# Tuning a nanobody against a Thermoactinomyces DUF302 protein

The target, a DUF302 domain-containing protein (possibly just one domain of it): MYSYVVDVKGASTEQVLKRLEEKIAEHKFRLLWKYDISTKLFEQGIRFNQPYYILELSHADLTKQLLTEHPDCGFLLPAKCMVYWDQEKNTVRLGVLRLSELAKEVESERVKRIAGQLEKRLVEMVNQCTGEEMAS

The starting nanobody: QVQLQESGGGLVQAGGSLRLSCAASGSISSDYYYTWYRQAPGKQREWVATMYGDGNAYYASSVEGRFTLSRDNAKNTVYLQMNSLKPEDTAVYYCNLQQGGNTYWGQGTQVTVSS

In silico complex, binder last:
């Protein structure tokens, strides 16, 4: 499975996006790019009726380690997150790309370990964005 | 569809161990992940650990080195081995399964760690 995704009930896409941006800094990532799909498609005359954001993140130290170990690992970077409204499920979906899954093709245990470190940080970060009260 | 049942919770002294089980019934795909969450009274739900179908597992920093995920595919069951338990680990523990874009929750099992 190439992605890790959580459902966030009881929040808007914009609320989840705000939480994510705060956690990005706390987890030592830098937000490089935020792509607002619906707005960008609308500017090109294409209707897309739901909030959808793609975020590209960097972690400077782990990026240096990956590219030093194996320069072609640039294809695994930058780290990617998504936040969108799922109309059918009536929920916000927040997810990250699983770098450990992509790194399976690289015959380097150090690359796999670094990719796993990045993925662990991303998984922990998105789980801190749910903010959902548990029903009992 | 899928039903999850947690078990193995209880009362244990600090420093002790428990093993939680999450048994799944119904149709389980080959492409899934299990997540354990916990919630103490008056607190937000906290992520504990995630295991993917490929065997990769990740742990929250608060439990790493003390908790271990494992699974028995023949029984469709995921285990959370909890060692070196602390009073701060006291919570209701919930099992969560995601497969095919669907999310399933168990009803939870209480873990209480006395000092």

The site combined the target's N-terminal residues, Met1 through Asp7, with a helical face spanning Glu119 to Asn127. Around these lay the charged target residues Lys89, Arg93, Arg98 and Glu101, and the C-terminal tail. Numbering runs sequentially along each chain and follows no antibody scheme.

All structures and mutation effects here came from a model's predictions and were not measured. Each trial was built on, and compared with, the best design so far, called the template.

## Trial 1: Y52L+D54E+G101Q

Y52L+D54E+G101Q ranked far below the starting design. In the binder's CDR2, Tyr52 had rested against target Tyr4 and Arg98, while Asp54 formed salt bridges with target Arg98 and Lys104. In CDR3, the Gly101 backbone had hydrogen-bonded to target Lys89. The variant could not be placed reliably, so there were no new contacts to explain the drop.

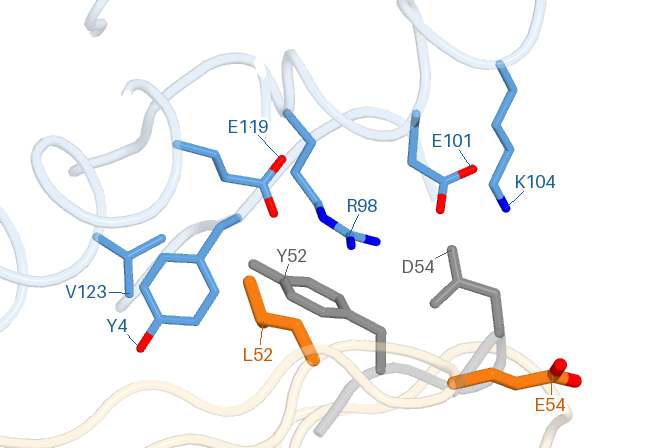
Y52L and D54E near target Tyr4, Arg98 and Lys104, with old side chains gray, new ones orange and target residues blue. Dashes in these pictures mark polar contacts in a single prediction; the description keeps to bonds found in a majority of the models.

## Trial 2: G53S+G101Q+N102R

G53S+G101Q+N102R left computed binding about level, and the template stayed. Binder Gln101 kept the backbone bond to target Lys89, which needs no particular side chain. Binder Arg102 only grazed that lysine, as the asparagine had, and position 53 still made no lasting contact. Elsewhere, binder Asp54 gained packing against target Lys104, while binder Gln98 lost its bond to the target's Val5 backbone.

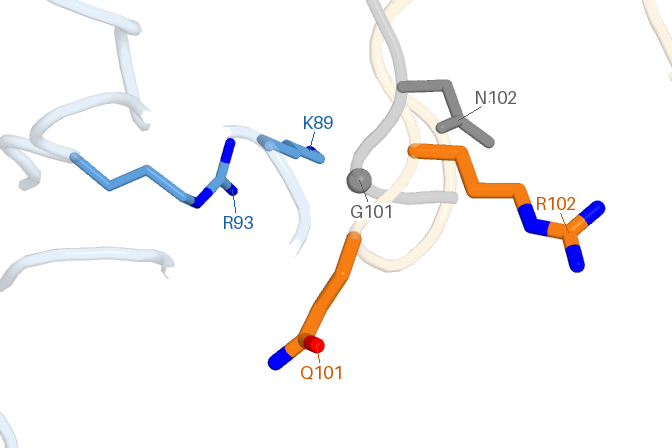
G101Q and N102R beside target Lys89 and Arg93.

## Trial 3: Y58S+N102R+T103F

The calculation strongly disfavored Y58S+N102R+T103F and found no dependable binding mode. CDR2's Tyr58 had lain against target Glu119 and Lys120 and hydrogen-bonded to Ser100 and Glu119, a surface serine is too small to cover. Phenylalanine also could not reproduce the hydrogen bond from binder Thr103 to target Asp7. Either loss may have mattered.

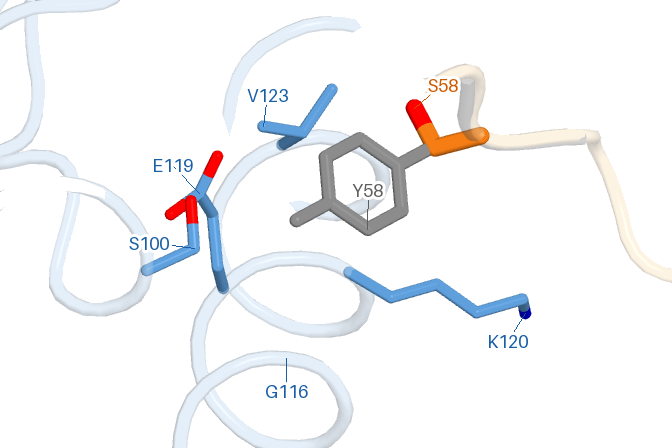
Y58S with target Ser100, Glu119 and Lys120.

## Trial 4: Q98K+G101Q+T103H

Q98K+G101Q+T103H scored above the starting design and became the template. Binder residue 98 gave up its hydrogen bond to the target's Val5 backbone, and His103 took up that role, whereas Thr103 had bonded to target Asp7. Binder Gln101 engaged target Arg93 through both backbone and side chain.

A neutral amide is a good acceptor for arginine, but the same glutamine had not made these bonds in trial 2. The gain therefore probably reflected a joint rearrangement of CDR3.

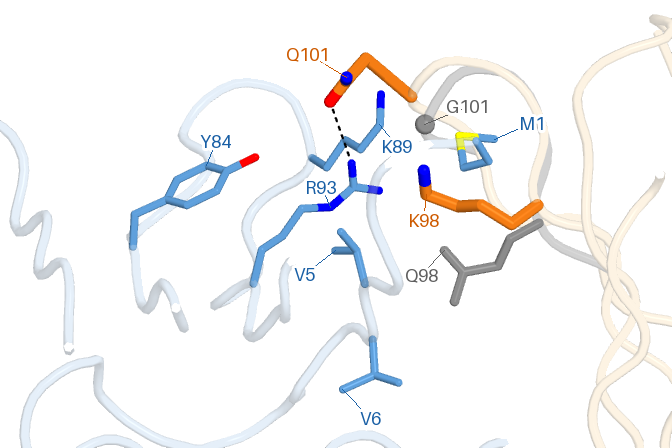
Q98K and G101Q near target Val5, Lys89 and Arg93.

## Trial 5: G100P+Q101A+H103E

Computed binding fell steeply with G100P+Q101A+H103E, and no convincing complex emerged. Binder Ala101 lacked the amide that had reached target Arg93, and Glu103 replaced the histidine bonded to target Val5 with a negative charge near target Asp7. Proline may also have restricted CDR3 where glycine had allowed it to bend freely.

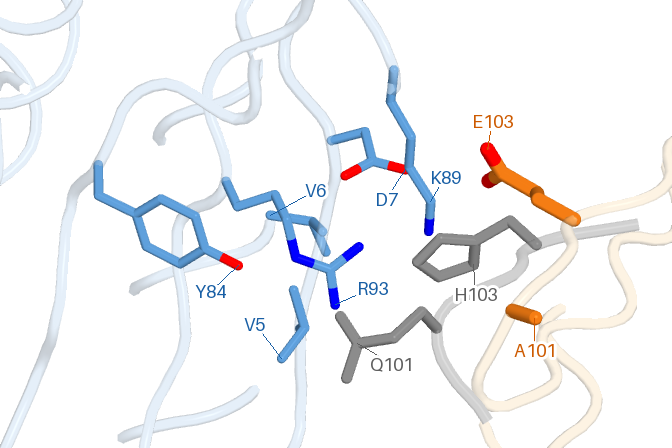
H103E and Q101A with target Val5, Asp7 and Arg93.

## Trial 6: Y32F+Y33F

Y32F+Y33F ranked lower than the template. These CDR1 mutations removed only two hydroxyl groups. Binder residue 32 stayed marginal, and Phe33 still sat against target Met1 and Tyr4 but lost the hydrogen bond to the Val5 backbone. Since the ring packing survived, that missing bond was the likeliest cause.

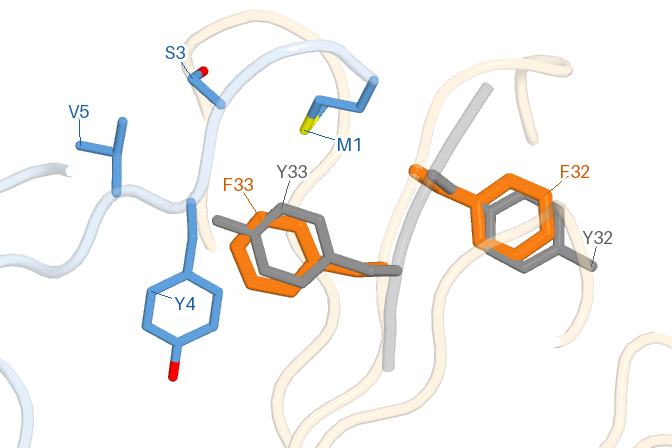
Y33F and Y32F beside target Met1, Ser3, Tyr4 and Val5.

## Trial 7: Y33H+Y58V+Y59A

Y33H+Y58V+Y59A scored far below the template, with no trustworthy placement. Binder Tyr59 had only brushed target Lys120, so the other two mutations were stronger suspects. Histidine has a shorter reach than the binder's Tyr33, which had bonded to the target strand, and valine offers much less surface than Tyr58 had laid against the target helix.

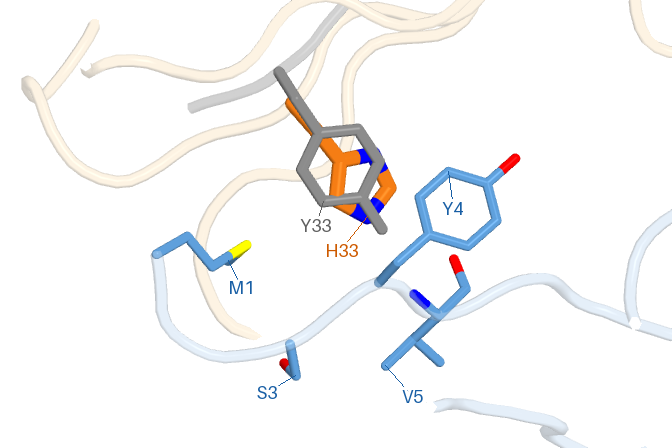
Y33H with target Met1, Ser3, Tyr4 and Val5.

## Trial 8: G53S+D54E

Computed binding went up with G53S+D54E, and both mutations joined the template. Binder Ser53 made no consistent contact. Glu54 kept the aspartate's salt bridges to target Arg98 and Lys104 and remained close to the like-charged target Glu101. The longer side chain may have improved the salt-bridge geometry, or serine may have steadied the loop, but the contacts did not explain the gain.

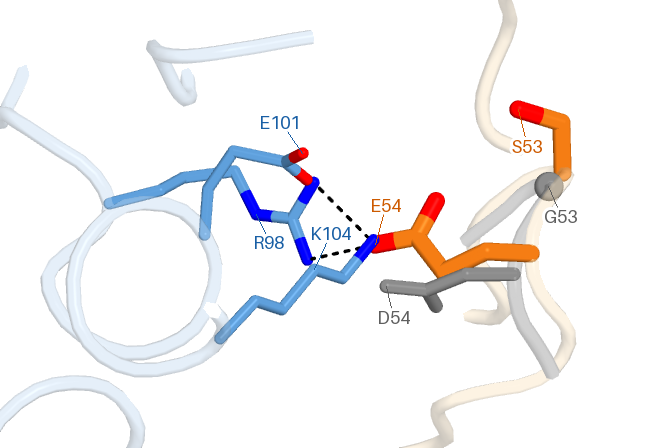
D54E and G53S with target Arg98, Glu101 and Lys104.

## Trial 9: T35A+Y52H

T35A+Y52H ranked far worse, and its position on the target was uncertain. In this template, binder Tyr52 had hydrogen-bonded to target Glu119 as well as contacting Tyr4 and Arg98. A smaller, more polar histidine may have filled that space poorly. Binder Thr35 had scarcely reached target Tyr4, though it could have supported its own neighbors.

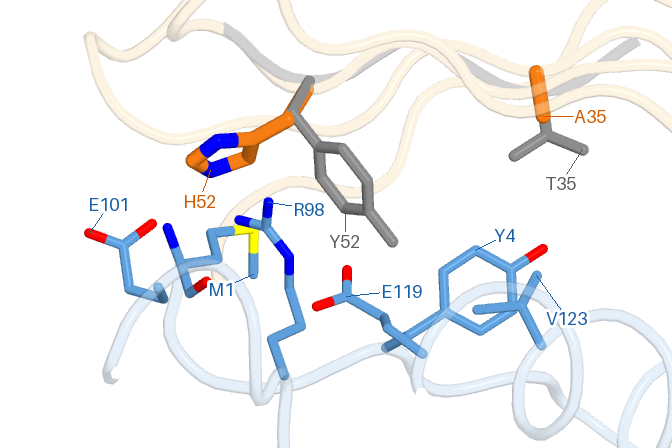
Y52H and T35A near target Tyr4, Arg98 and Glu119.

## Trial 10: Y52H+Y58H+Y59R

Y52H+Y58H+Y59R was heavily disfavored and gave no reliable complex. Both of the binder's CDR2 packing tyrosines shrank to histidine, probably weakening contact with target Tyr4, Arg98 and the helix. Binder Arg59 also added positive charge near target Lys120, a possible further cost.

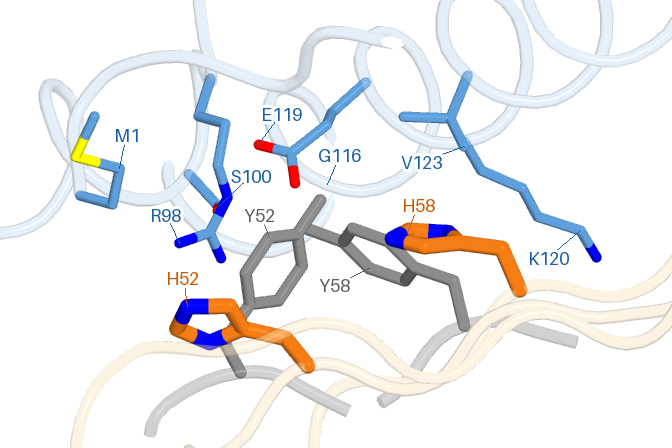
Y58H and Y52H with target Arg98, Glu119, Lys120 and Val123.

## Trial 11: Y52L+N56V+A57T

Y52L+N56V+A57T ranked higher and became the template. Binder Leu52 lost the tyrosine's bond to target Glu119 but kept its packing against Tyr4 and Arg98, suggesting that hydrophobic bulk could suffice. Binder Val56 only skimmed target Arg98, and Thr57 had no steady partner.

The pose also shifted. Binder Tyr58 gained packing with target Tyr4 and a hydrogen bond to Arg98, and binder Glu54 bonded to the target's Met1 backbone. Binder Asp31 and Tyr37 lost their bonds to target Met1 and Asn127, respectively. The template now held all three mutations from trial 1, so their effect evidently depended on the surrounding sequence.

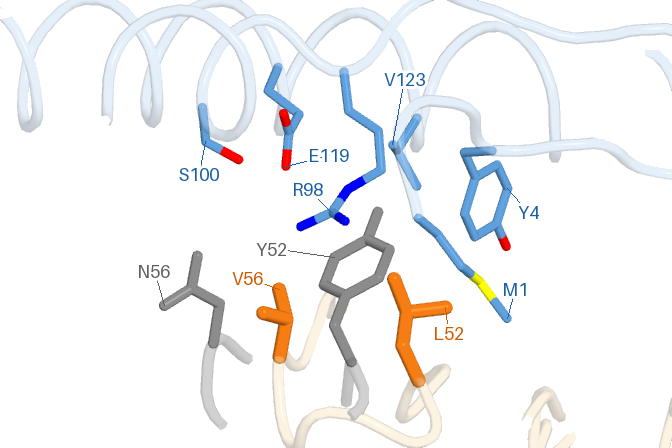
Y52L and N56V near target Tyr4, Arg98 and Ser100.

## Trial 12: Y32L+S53L

With Y32L+S53L, computed binding dropped sharply. Both binder positions had made only glancing contact with target Met1, and neither leucine found a stable partner. The damage appeared to be indirect, perhaps through altered loop shapes. Binder Tyr33 lost its contact with target Met1 and its bond to Val5, while binder Leu52 came away from target Arg98.

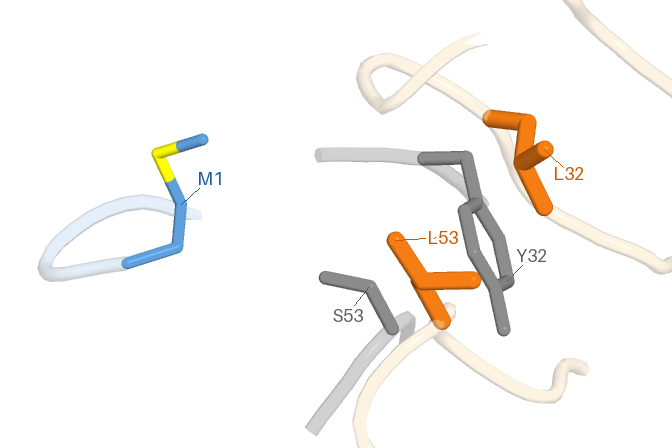
Y32L and S53L with target Met1.

## Trial 13: Y33A+L52Y+N102S

Y33A+L52Y+N102S ranked far lower, without a credible pose. Alanine removed the binder's Tyr33 ring and hydroxyl, which by now bonded to the backbone of both target Ser3 and Val5. That seemed the main liability, since earlier templates had accommodated Tyr52. However, the reversion might not have suited the shifted pose, and binder Asn102 had been hydrogen-bonding to target Lys89.

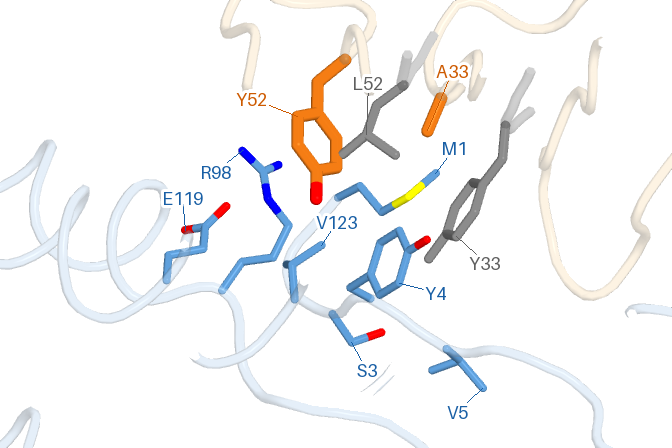
L52Y and Y33A near target Ser3, Tyr4, Val5 and Arg98.

## Trial 14: D31Y+Y33I+Q101W

D31Y+Y33I+Q101W scored far below the template. Binder Trp101 spread across target Lys89 and Arg93, whose long side chains suit an aromatic face, where glutamine had rested on Lys89 alone. But binder Tyr31 remained peripheral, and Ile33 held none of the tyrosine's contacts. Binder Glu54 and Lys98 also lost their bonds to the target backbone. The added packing apparently could not offset these losses.

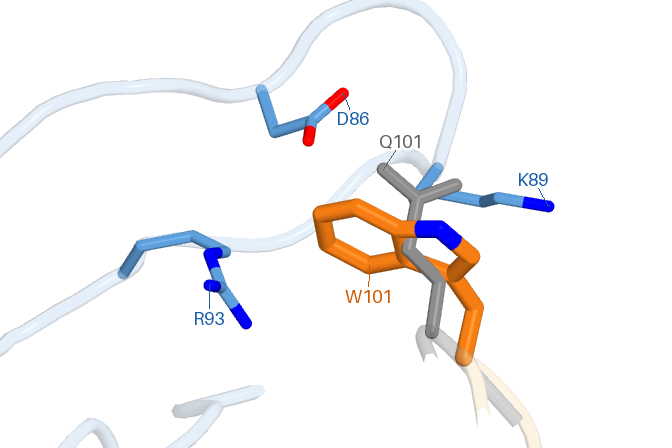
Q101W beside target Asp86, Lys89 and Arg93.

## Trial 15: D31E+Y33N+Y58R

The calculation ranked D31E+Y33N+Y58R far worse and could not settle on a pose. Binder Asp31 had made little contact, but Asn33 was probably too short to replace its tyrosine. Binder Tyr58 had been nestled among target Tyr4, Glu119, Lys120 and Val123. Arginine could in principle pair with that glutamate, but it would also face the positive charges of target Arg98 and Lys120.

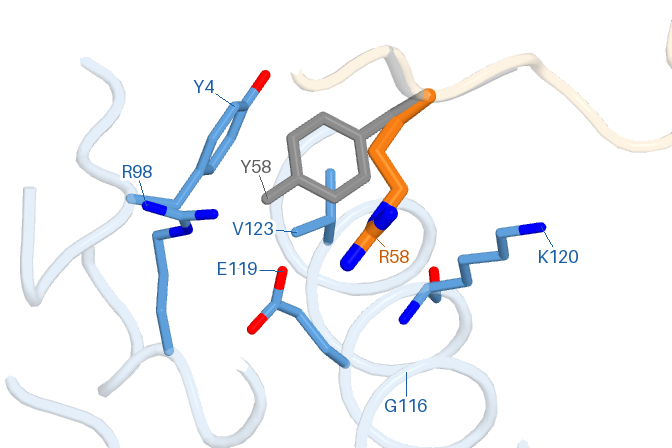
Y58R among target Tyr4, Arg98, Glu119 and Lys120.

## Trial 16: D31W+E54W+Y58K

D31W+E54W+Y58K sent computed binding far down, leaving no well-defined complex and the template unchanged. Binder Trp54 could not keep the salt bridge to target Arg98, and Lys58 put a positive charge where the tyrosine had hydrogen-bonded to that same arginine. Both plausibly hurt, and the effect of the bulky binder Trp31 could not be separated from theirs.

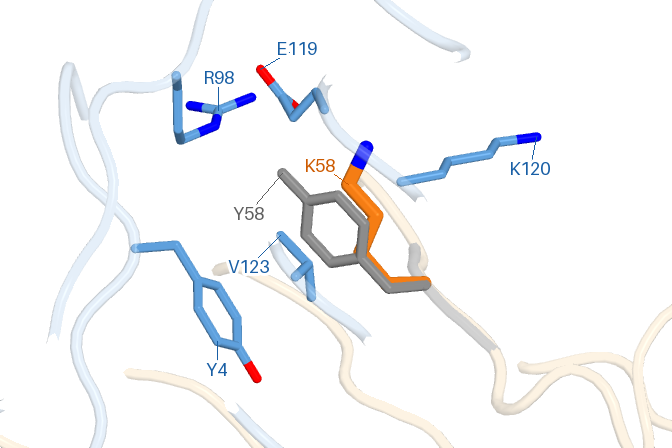
Y58K with target Tyr4, Arg98, Glu119 and Val123.

## What the predictions favor

The best design came from trial 11 and carried Y52L+G53S+D54E+N56V+A57T+Q98K+G101Q+T103H. It ranked far above the start, with a moderately confident predicted interface.

Its sequence: QVQLQESGGGLVQAGGSLRLSCAASGSISSDYYYTWYRQAPGKQREWVATMLSEGVTYYASSVEGRFTLSRDNAKNTVYLQMNSLKPEDTAVYYCNLKQGQNHYWGQGTQVTVSS

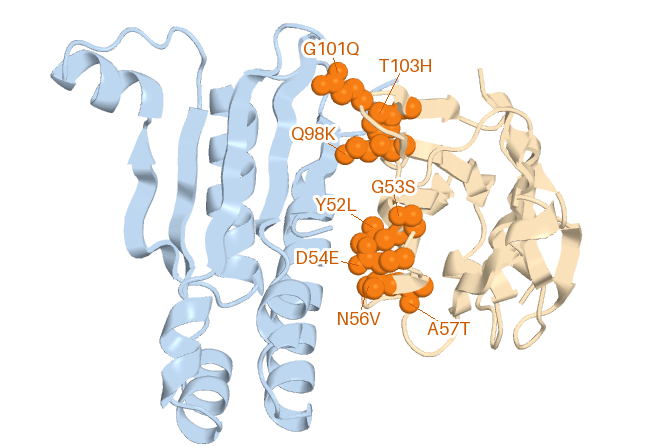
The whole final complex, with the target pale blue, the binder pale orange and side chains that differ from the start as orange spheres.

The predictions favor tyrosine at binder positions 33 and 58. Tyr33 combined ring packing with hydrogen bonds to the target's N-terminal strand, and Tyr58 linked target Tyr4, Arg98 and the helix. Every variant replacing either ranked lower, although each also carried other mutations.

Around target Arg98, they favor a hydrophobic binder residue at 52 and an acid at 54, here leucine and glutamate. CDR3 appears best served by polar side chains. In the final model, binder Lys98 formed a salt bridge and His103 a hydrogen bond with target Asp7, while binder Gln101 and Asn102 met target Lys89. Unmutated binder residues also contributed contacts: Thr50 with target Tyr4, then Trp47, Ser61 and Glu64 along the helix, and Tyr37 and Trp105 at the tail.

The results argue against shrinking binder residue 33, placing small or positive side chains at 58, using histidine at 52, or putting leucines at both 32 and 53. Those cautions come from combined mutations, and a substitution disfavored in one sequence may still be favored in another.